The target is the ribonuclease P protein component from Pseudomonadota: MSAVERLTQWTEFQAVMAAGSVARTPHFVLHQWRPTQTNLAGPEFEKTPALFSLDVLMLGALTPKRWAKRAVTRNLIRRQIHSVSQEFAAQLRPTPYVVRLRTTFDTQKFISASSDALKIAVREELTQLFGKAISP

The starting binder is a nanobody: EVQLVESGGGLVQPGGSLTLSCAASGFIFSIYSMAWYRQAPGKKRELVAGVDEDGRTGYMDSVKGRFTISRDNAKNSVYLQMNSLRAEDTAVYYCAALDLNDEVRLYWGQGTLVTVSS

Co-folded model of the target and the binder:
């Protein structure tokens, strides 16, 4: 069973996001820390910070309040990010990742179908997101 | 149009303290993640500490327990309290804003020099 460790420090999230993105969907972006990638801060920045052990699959879920104002919505999305990432764990490179909510799900479309409809839509899109990351 | 202006750097003895400030303008401060980076002479720029829009913080191991990052959204400002300073903390300290809209972008200040010397 492949284990996916969680990012717990904001500096870990920030370092992974500064390294750039490797996939995106309408509502999500996937960032990946790669040892040989030029990060967004440029080549003068340390490429391998002391934060990360090499060859460890880690994942952070980021749901900014501007895109999901209610805590219940943010928690639902974060749970699905972690759940779907486990389904792809064996296929992902053993590096740190961040999945970031990049825009708001349409609240008019999901008002009457609350958590179930949103959960289905989130899972389908996350499956697409991770699928893009393993099929360059 | 995005502007970040650092202040509070200076010369301080080992074991001393300094507070760095960063005043931000040209963007909606409350929705950006903020960070301090530093660059020592002859070294690459490195992340020091960060604080997200919700106030969640993080620190590199080299400063954890000695430095505290904070933000004041009413003043559009971010601060770095540096205690128990060491010679290896000597660097130019940069304020950075992380724009998390569609694309991640980093915006930089011009830096403030901190020298820790006897």
């Amino acid at each position: 069973m492949s284990a996916v460790e969680r990012l717990t420090q904001w500096t870990e999230f920030q370092a992974v996001m500064a390294a750039g993105s490797v996939a995106r969907t309408p509502h999500f972006v996937l960032h990946q820390w790669r040892p040989t990638q030029t990060n967004l801060a440029g080549p003068e920045f340390e490429k391998t910070p002391a934060l990360f052990s090499l060859d460890v699959l880690m994942l952070g879920a980021l749901t900014p309040k501007r895109w999901a104002k209610r805590a219940v919505t943010r928690n639902l999305i974060r749970r699905q990010i972690h759940s779907v990432s486990q389904e792809f764990a064996a296929q992902l490179r053993p590096t740190p990742y961040v999945v970031r909510l990049r825009t708001t799900f349409d609240t008019q479309k999901f008002i009457s179908a609350s958590s179930d409809a949103l959960k289905i839509a989130v899972r389908e899109e996350l499956t697409q997101l991770f699928g893009k990351a393993i099929s360059p | 149009e995005v502007q970040l202006v650092e202040s509070g750097g200076g010369l301080v003895q080992p074991g001393g303290s300094l507070t760095l400030s960063c005043a931000a303008s040209g963007f909606i401060f409350s929705i950006y993640s903020m960070a301090w980076y530093r660059q020592a002479p002859g070294k690459k720029r490195e992340l020091v500490a960060g604080v997200d829009e919700d106030g969640r913080t993080g620190y590199m191991d080299s400063v954890k327990g000695r430095f505290t990052i904070s933000r004041d959204n009413a003043k559009n400002s971010v601060y770095l309290q540096m205690n128990s300073l060491r010679a290896e903390d000597t660097a130019v300290y940069y304020c950075a804003a992380l724009d998390l809209n569609d694309e991640v972008r980093l915006y930089w200040g011009q830096g403030t020099l901190v020298t820790v010397s006897s």

The site combines nonpolar target residues, including W10, F13, M17, L40 and F45, with basic ones, including R24, K65, R66, R78, R100 and R102. All structures and binding effects described here are computed, and none is measured. Numbering is sequential along each chain and follows no antibody scheme. Each variant carries substitutions in the binder and is compared with the parent sequence, the best design up to that point.

With G58→Y in CDR2 and V104→I in CDR3, the binder is predicted to bind less strongly. Binder G58 only grazes target Q9, W10 and T11, while V104 packs against target M17 and L40. Added bulk at either position may fit poorly, but the variant has no reliable pose to show which.

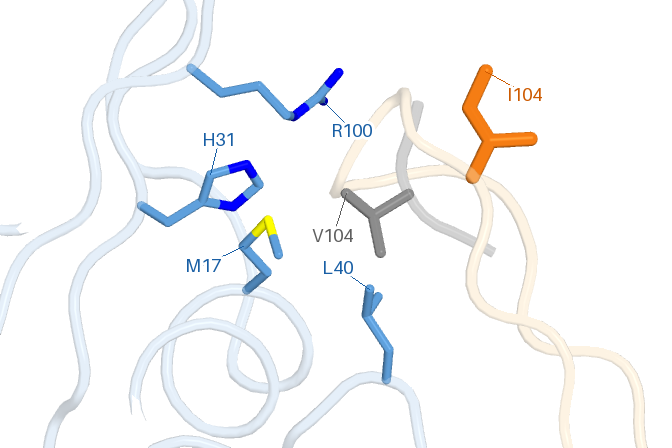
V104→I overlaid on the parent pose near target M17, H31, L40 and R100, with the old side chain gray, the new one orange and target residues blue. The close-ups each come from a single predicted structure, whose polar contacts are dashed; the description keeps to bonds found in a majority of the models.

The variant with G58→A and D102→K is expected to bind far more weakly. In CDR3, D102 forms a salt bridge with target R102 and backbone hydrogen bonds to target R24 and R100. Lysine plausibly repels these arginines, although the complex is uncertain and A58 may contribute.

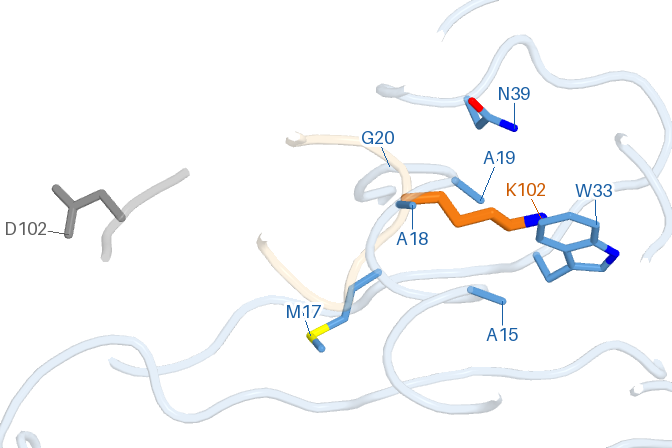
D102→K overlaid on the parent pose, with target M17, W33 and N39.

For T57→I in CDR2, we would expect stronger binding than the parent's. Both side chains only brush target Q9 and W10, so local contacts do not explain the gain. Elsewhere, binder K44 gains a salt bridge to target E44, and binder R45 loses its packing against target F45. I57 is carried forward.

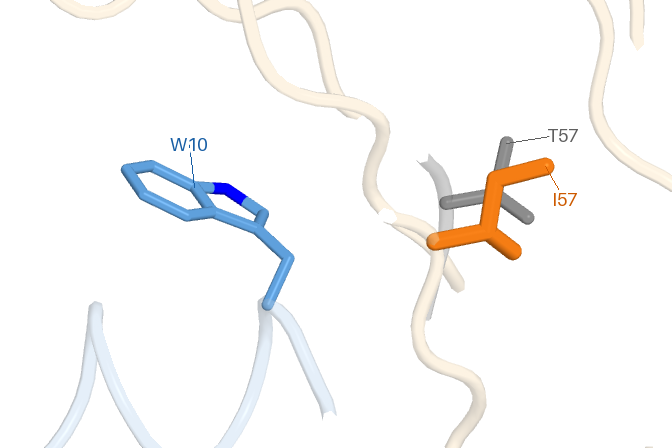
T57→I beside target W10.

Together, D52→V and I57→N in CDR2 appear to hurt predicted binding severely. The pair replaces an aspartate resting against target W10 and removes the newly adopted isoleucine. No dependable pose emerges, and the two effects cannot be separated.

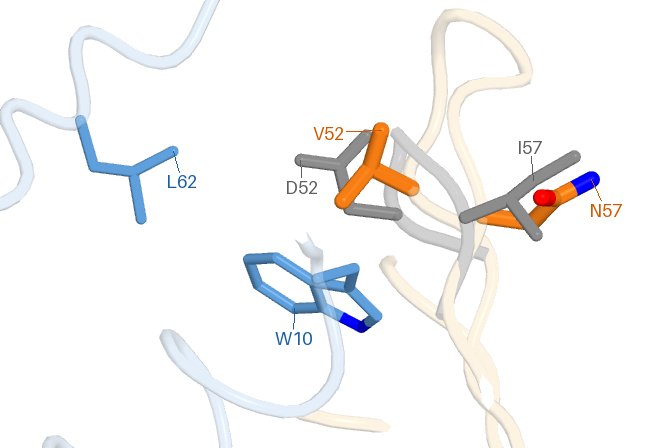
D52→V and I57→N with target W10 and L62.

Within the binder, I31→Q in CDR1 and L98→Y in CDR3 increase predicted affinity. Q31 touches target R66 more lightly than I31 does. Where L98 packs against target W10, Y98 packs against and hydrogen-bonds to target Q14. A ring bearing a hydroxyl may suit this partly polar helix surface, though neither substitution is isolated. Both enter the parent sequence.

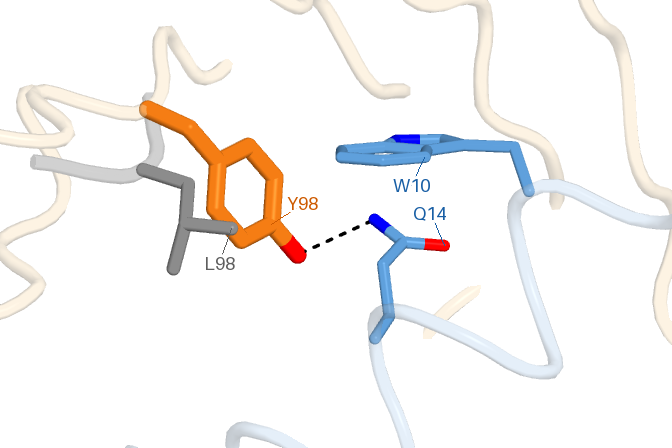
L98→Y with target W10 and Q14.

The pair M34→L in CDR1 and R56→I in CDR2 amounts to a neutral change in predicted binding. Binder position 34 goes from no consistent contact to grazing target W10. R56 packs against target W10 and F13, whereas I56 only skims target T8 and W10. That packing seems dispensable here, unless L34 compensates. The parent is retained.

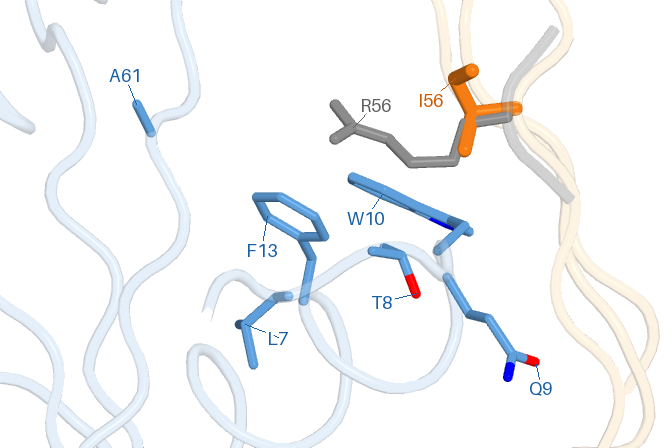
R56→I with target T8, W10, F13 and A61.

If the binder carries D99→Q in CDR3, it is predicted to bind far less strongly. D99 forms a salt bridge with target R66, and the variant cannot be placed reliably. Since glutamine is polar but neutral, the charge is probably what matters.

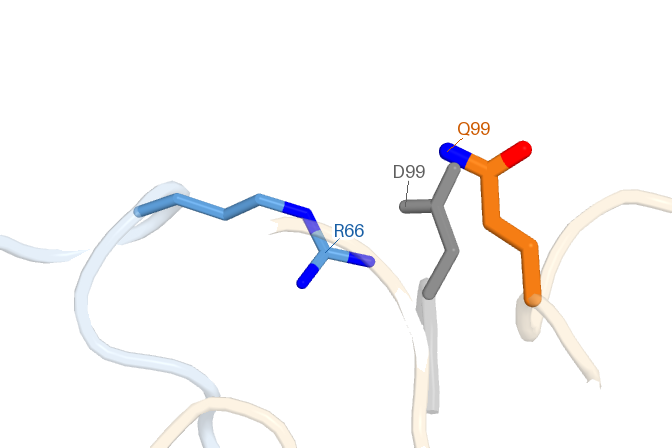
D99→Q beside target R66.

The E53→R variant is likely, by computation, to bind far more weakly than the parent. In CDR2, E53 lies against target K65 and hydrogen-bonds to its backbone. The new contacts are uncertain, but a long cation seems ill suited to this basic loop.

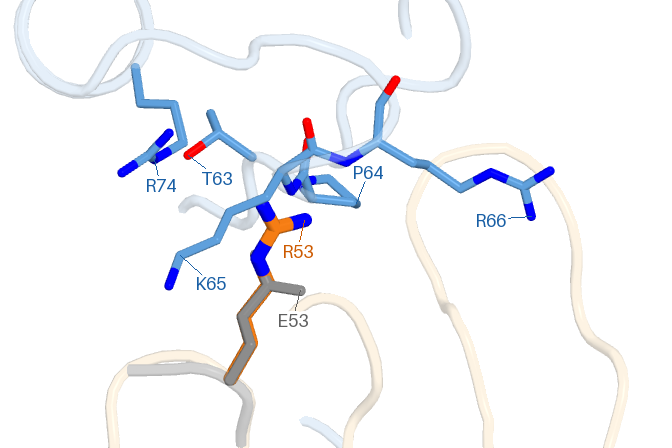
E53→R overlaid on the parent pose near target K65, R66 and R74.

For the neighbouring D54→K, we would expect much weaker binding. Binder D54 pairs with the charge of target K65. Lysine presumably turns that attraction into repulsion, though no trustworthy model of the variant confirms this.

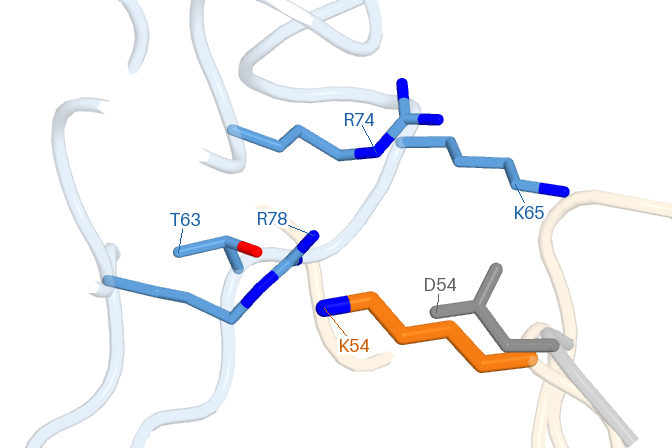
D54→K overlaid on the parent pose near target K65, R74 and R78.

Combining R56→P with L100→F in CDR3 seems to hurt modelled binding. P56 loses the arginine's packing and only grazes target W10. L100 packs against target M17, L62 and P64, with a backbone hydrogen bond to W67, while F100 rests on target W10, M17 and R100. The salt bridge from binder D99 to target R66 also disappears. The larger ring may displace CDR3, but proline could share the cost.

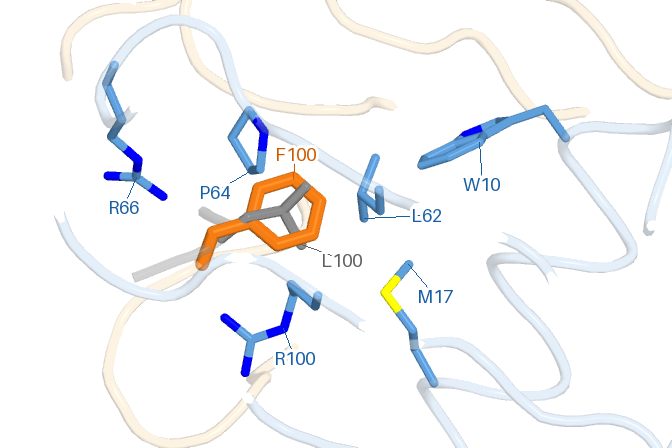
L100→F among target W10, M17, L62, P64, R66 and R100.

The E53→H substitution sharply decreases predicted affinity. The glutamate's contacts with target K65 give way to a poorly defined complex. Histidine is mostly neutral, so the results for histidine and arginine together suggest a need for an acid at this position.

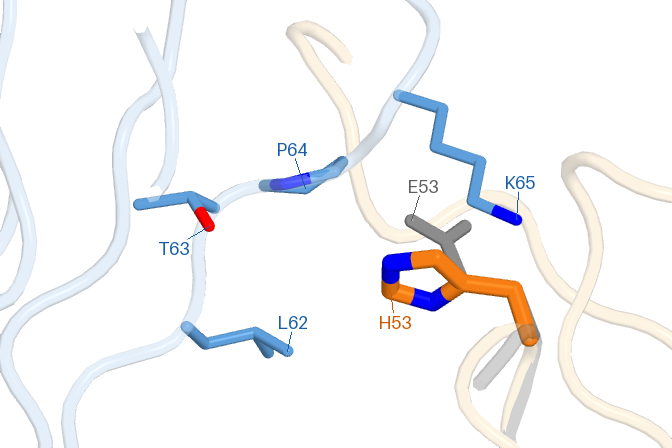
E53→H overlaid on the parent pose near target L62, T63, P64 and K65.

Taken together, Y59→I in CDR2 and D99→Q are a large predicted setback. Binder Y59 has only marginal contact with target T11, and the variant has no settled pose. D99→Q, which removes the charge facing target R66, is already very costly alone, so little can be inferred about I59.

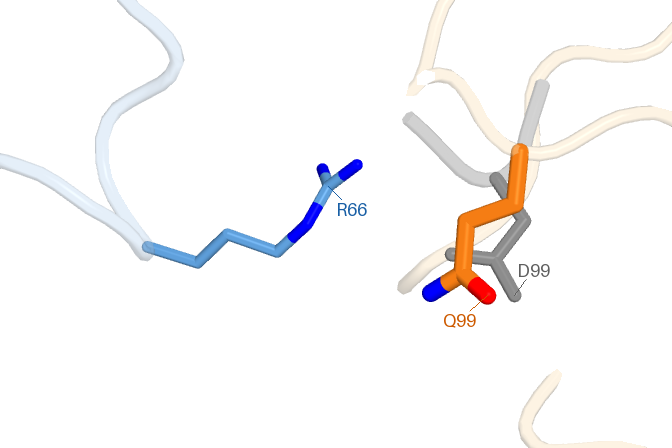
D99→Q in the double variant, with target R66.

With A35→Y in CDR1, the binder is predicted to bind much less strongly. The alanine just reaches target Q14. Tyrosine may be too large for the available space, although its placement is unresolved.

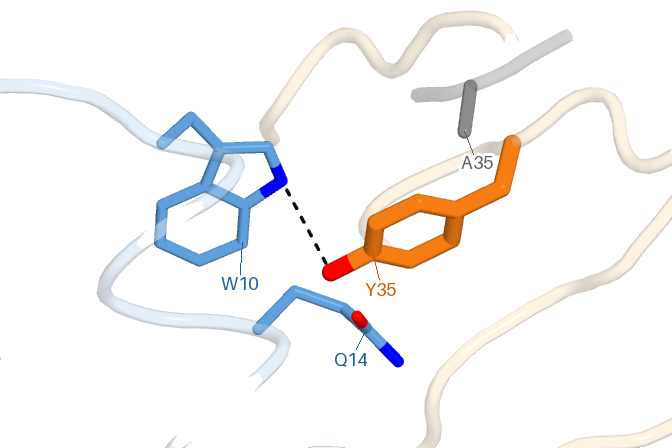
A35→Y with target W10 and Q14.

The E103→Y variant is expected to show far weaker binding than the parent. In CDR3, E103 forms a salt bridge with target R24. The variant yields no credible pose, and an aromatic ring apparently cannot replace that charge pair.

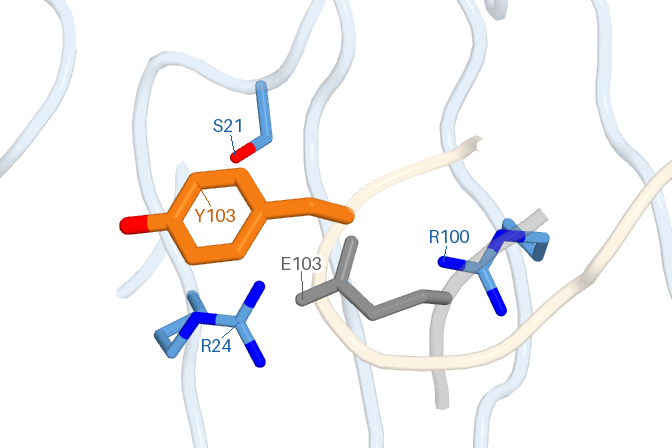
E103→Y with target S21, R24 and R100.

For E53→D, we would expect stronger binding. Aspartate keeps the glutamate's contacts with target K65 and adds a hydrogen bond to it through its own backbone. Binder D54 switches its salt bridge from target K65 to R78, binder R56 trades packing against target W10 for a hydrogen bond to the target A61 backbone, and binder Y98 gains packing against W10. The shorter acid may let CDR2 sit closer while preserving its charge. D53 joins the parent sequence.

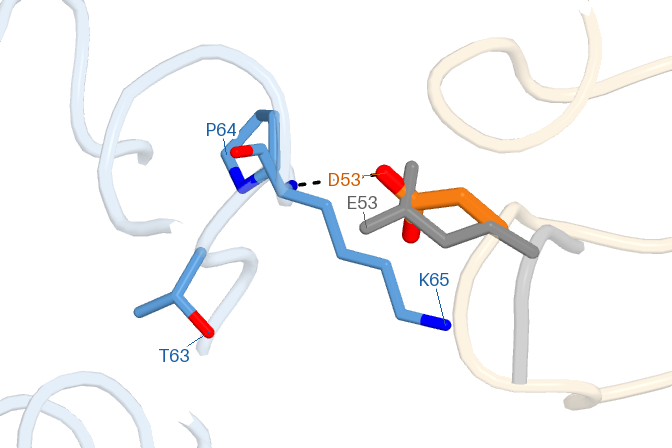
E53→D with target T63, P64 and K65.

R56→D appears to damage computed binding greatly. The arginine's contacts with target F13 and A61 are lost, leaving only a light touch on target W10. Binder D54 returns from target R78 to K65, and binder I57 loses its backbone hydrogen bond with W10. Because isoleucine is tolerated in an earlier paired variant, the cause may be an extra negative charge beside the binder's acidic D52–D54, more than the absence of arginine.

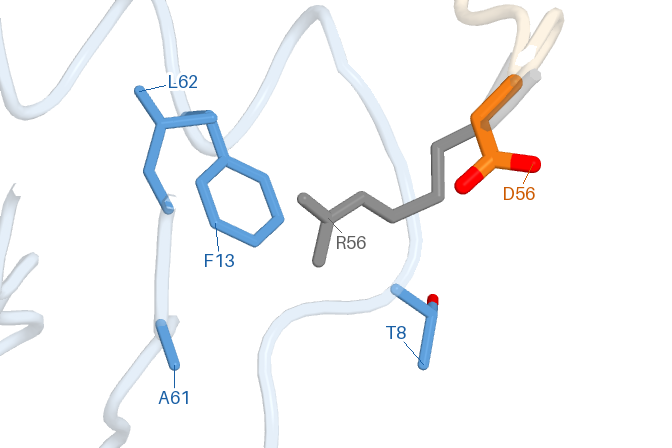
R56→D with target T8, F13, A61 and L62.

Within CDR2, G50→Y strongly decreases predicted affinity. The glycine lies at the edge of contact with target W10. The variant's binding mode is undetermined, but a bulky ring plausibly crowds that tryptophan or the binder's own neighbouring residues.

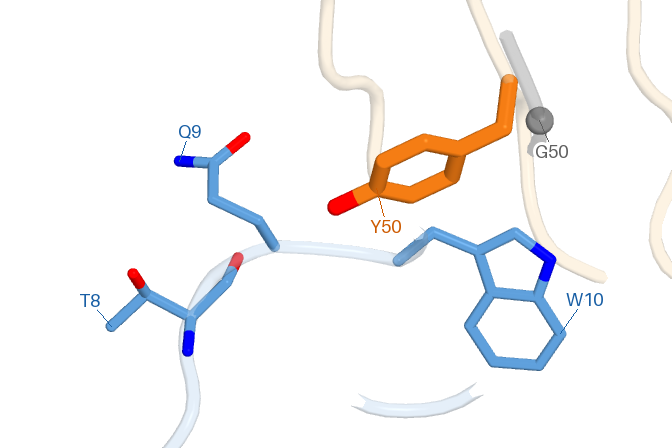
G50→Y with target T8, Q9 and W10.

The best design overall carries I31→Q, E53→D, T57→I and L98→Y. It is predicted to bind far better than the starting nanobody, with moderate confidence in the modelled interface. Its sequence is: EVQLVESGGGLVQPGGSLTLSCAASGFIFSQYSMAWYRQAPGKKRELVAGVDDDGRIGYMDSVKGRFTISRDNAKNSVYLQMNSLRAEDTAVYYCAAYDLNDEVRLYWGQGTLVTVSS

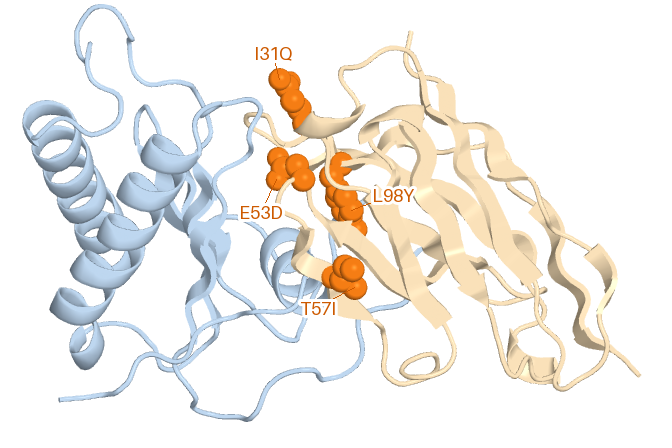
The final complex, with the target pale blue, the binder pale orange and side chains that differ from the start as orange spheres.

The predictions favor a binder that meets the target's basic residues with acids. In CDR2, these are D53, preferred over glutamate against target K65, and D54 facing target R78. In CDR3, D99 pairs with target R66 and E103 with target R24, while D102 pairs with target R102, though its importance rests on a double substitution. Every variant that neutralizes or reverses one of these charges fares far worse.

Around target W10 and Q14, the favored binder retains D52, isoleucine at 57 and small residues at 35 and 50, with tyrosine at 98 supported only in combination with Q31. Aliphatic L100 and V104 cover target M17, and the untested framework residues Y37, K44 and R45 engage the target's E44–E46 loop. The predictions argue against an acid at binder position 56, against bulky rings at 35 and 50 and, less certainly, against rings at 58 and 100.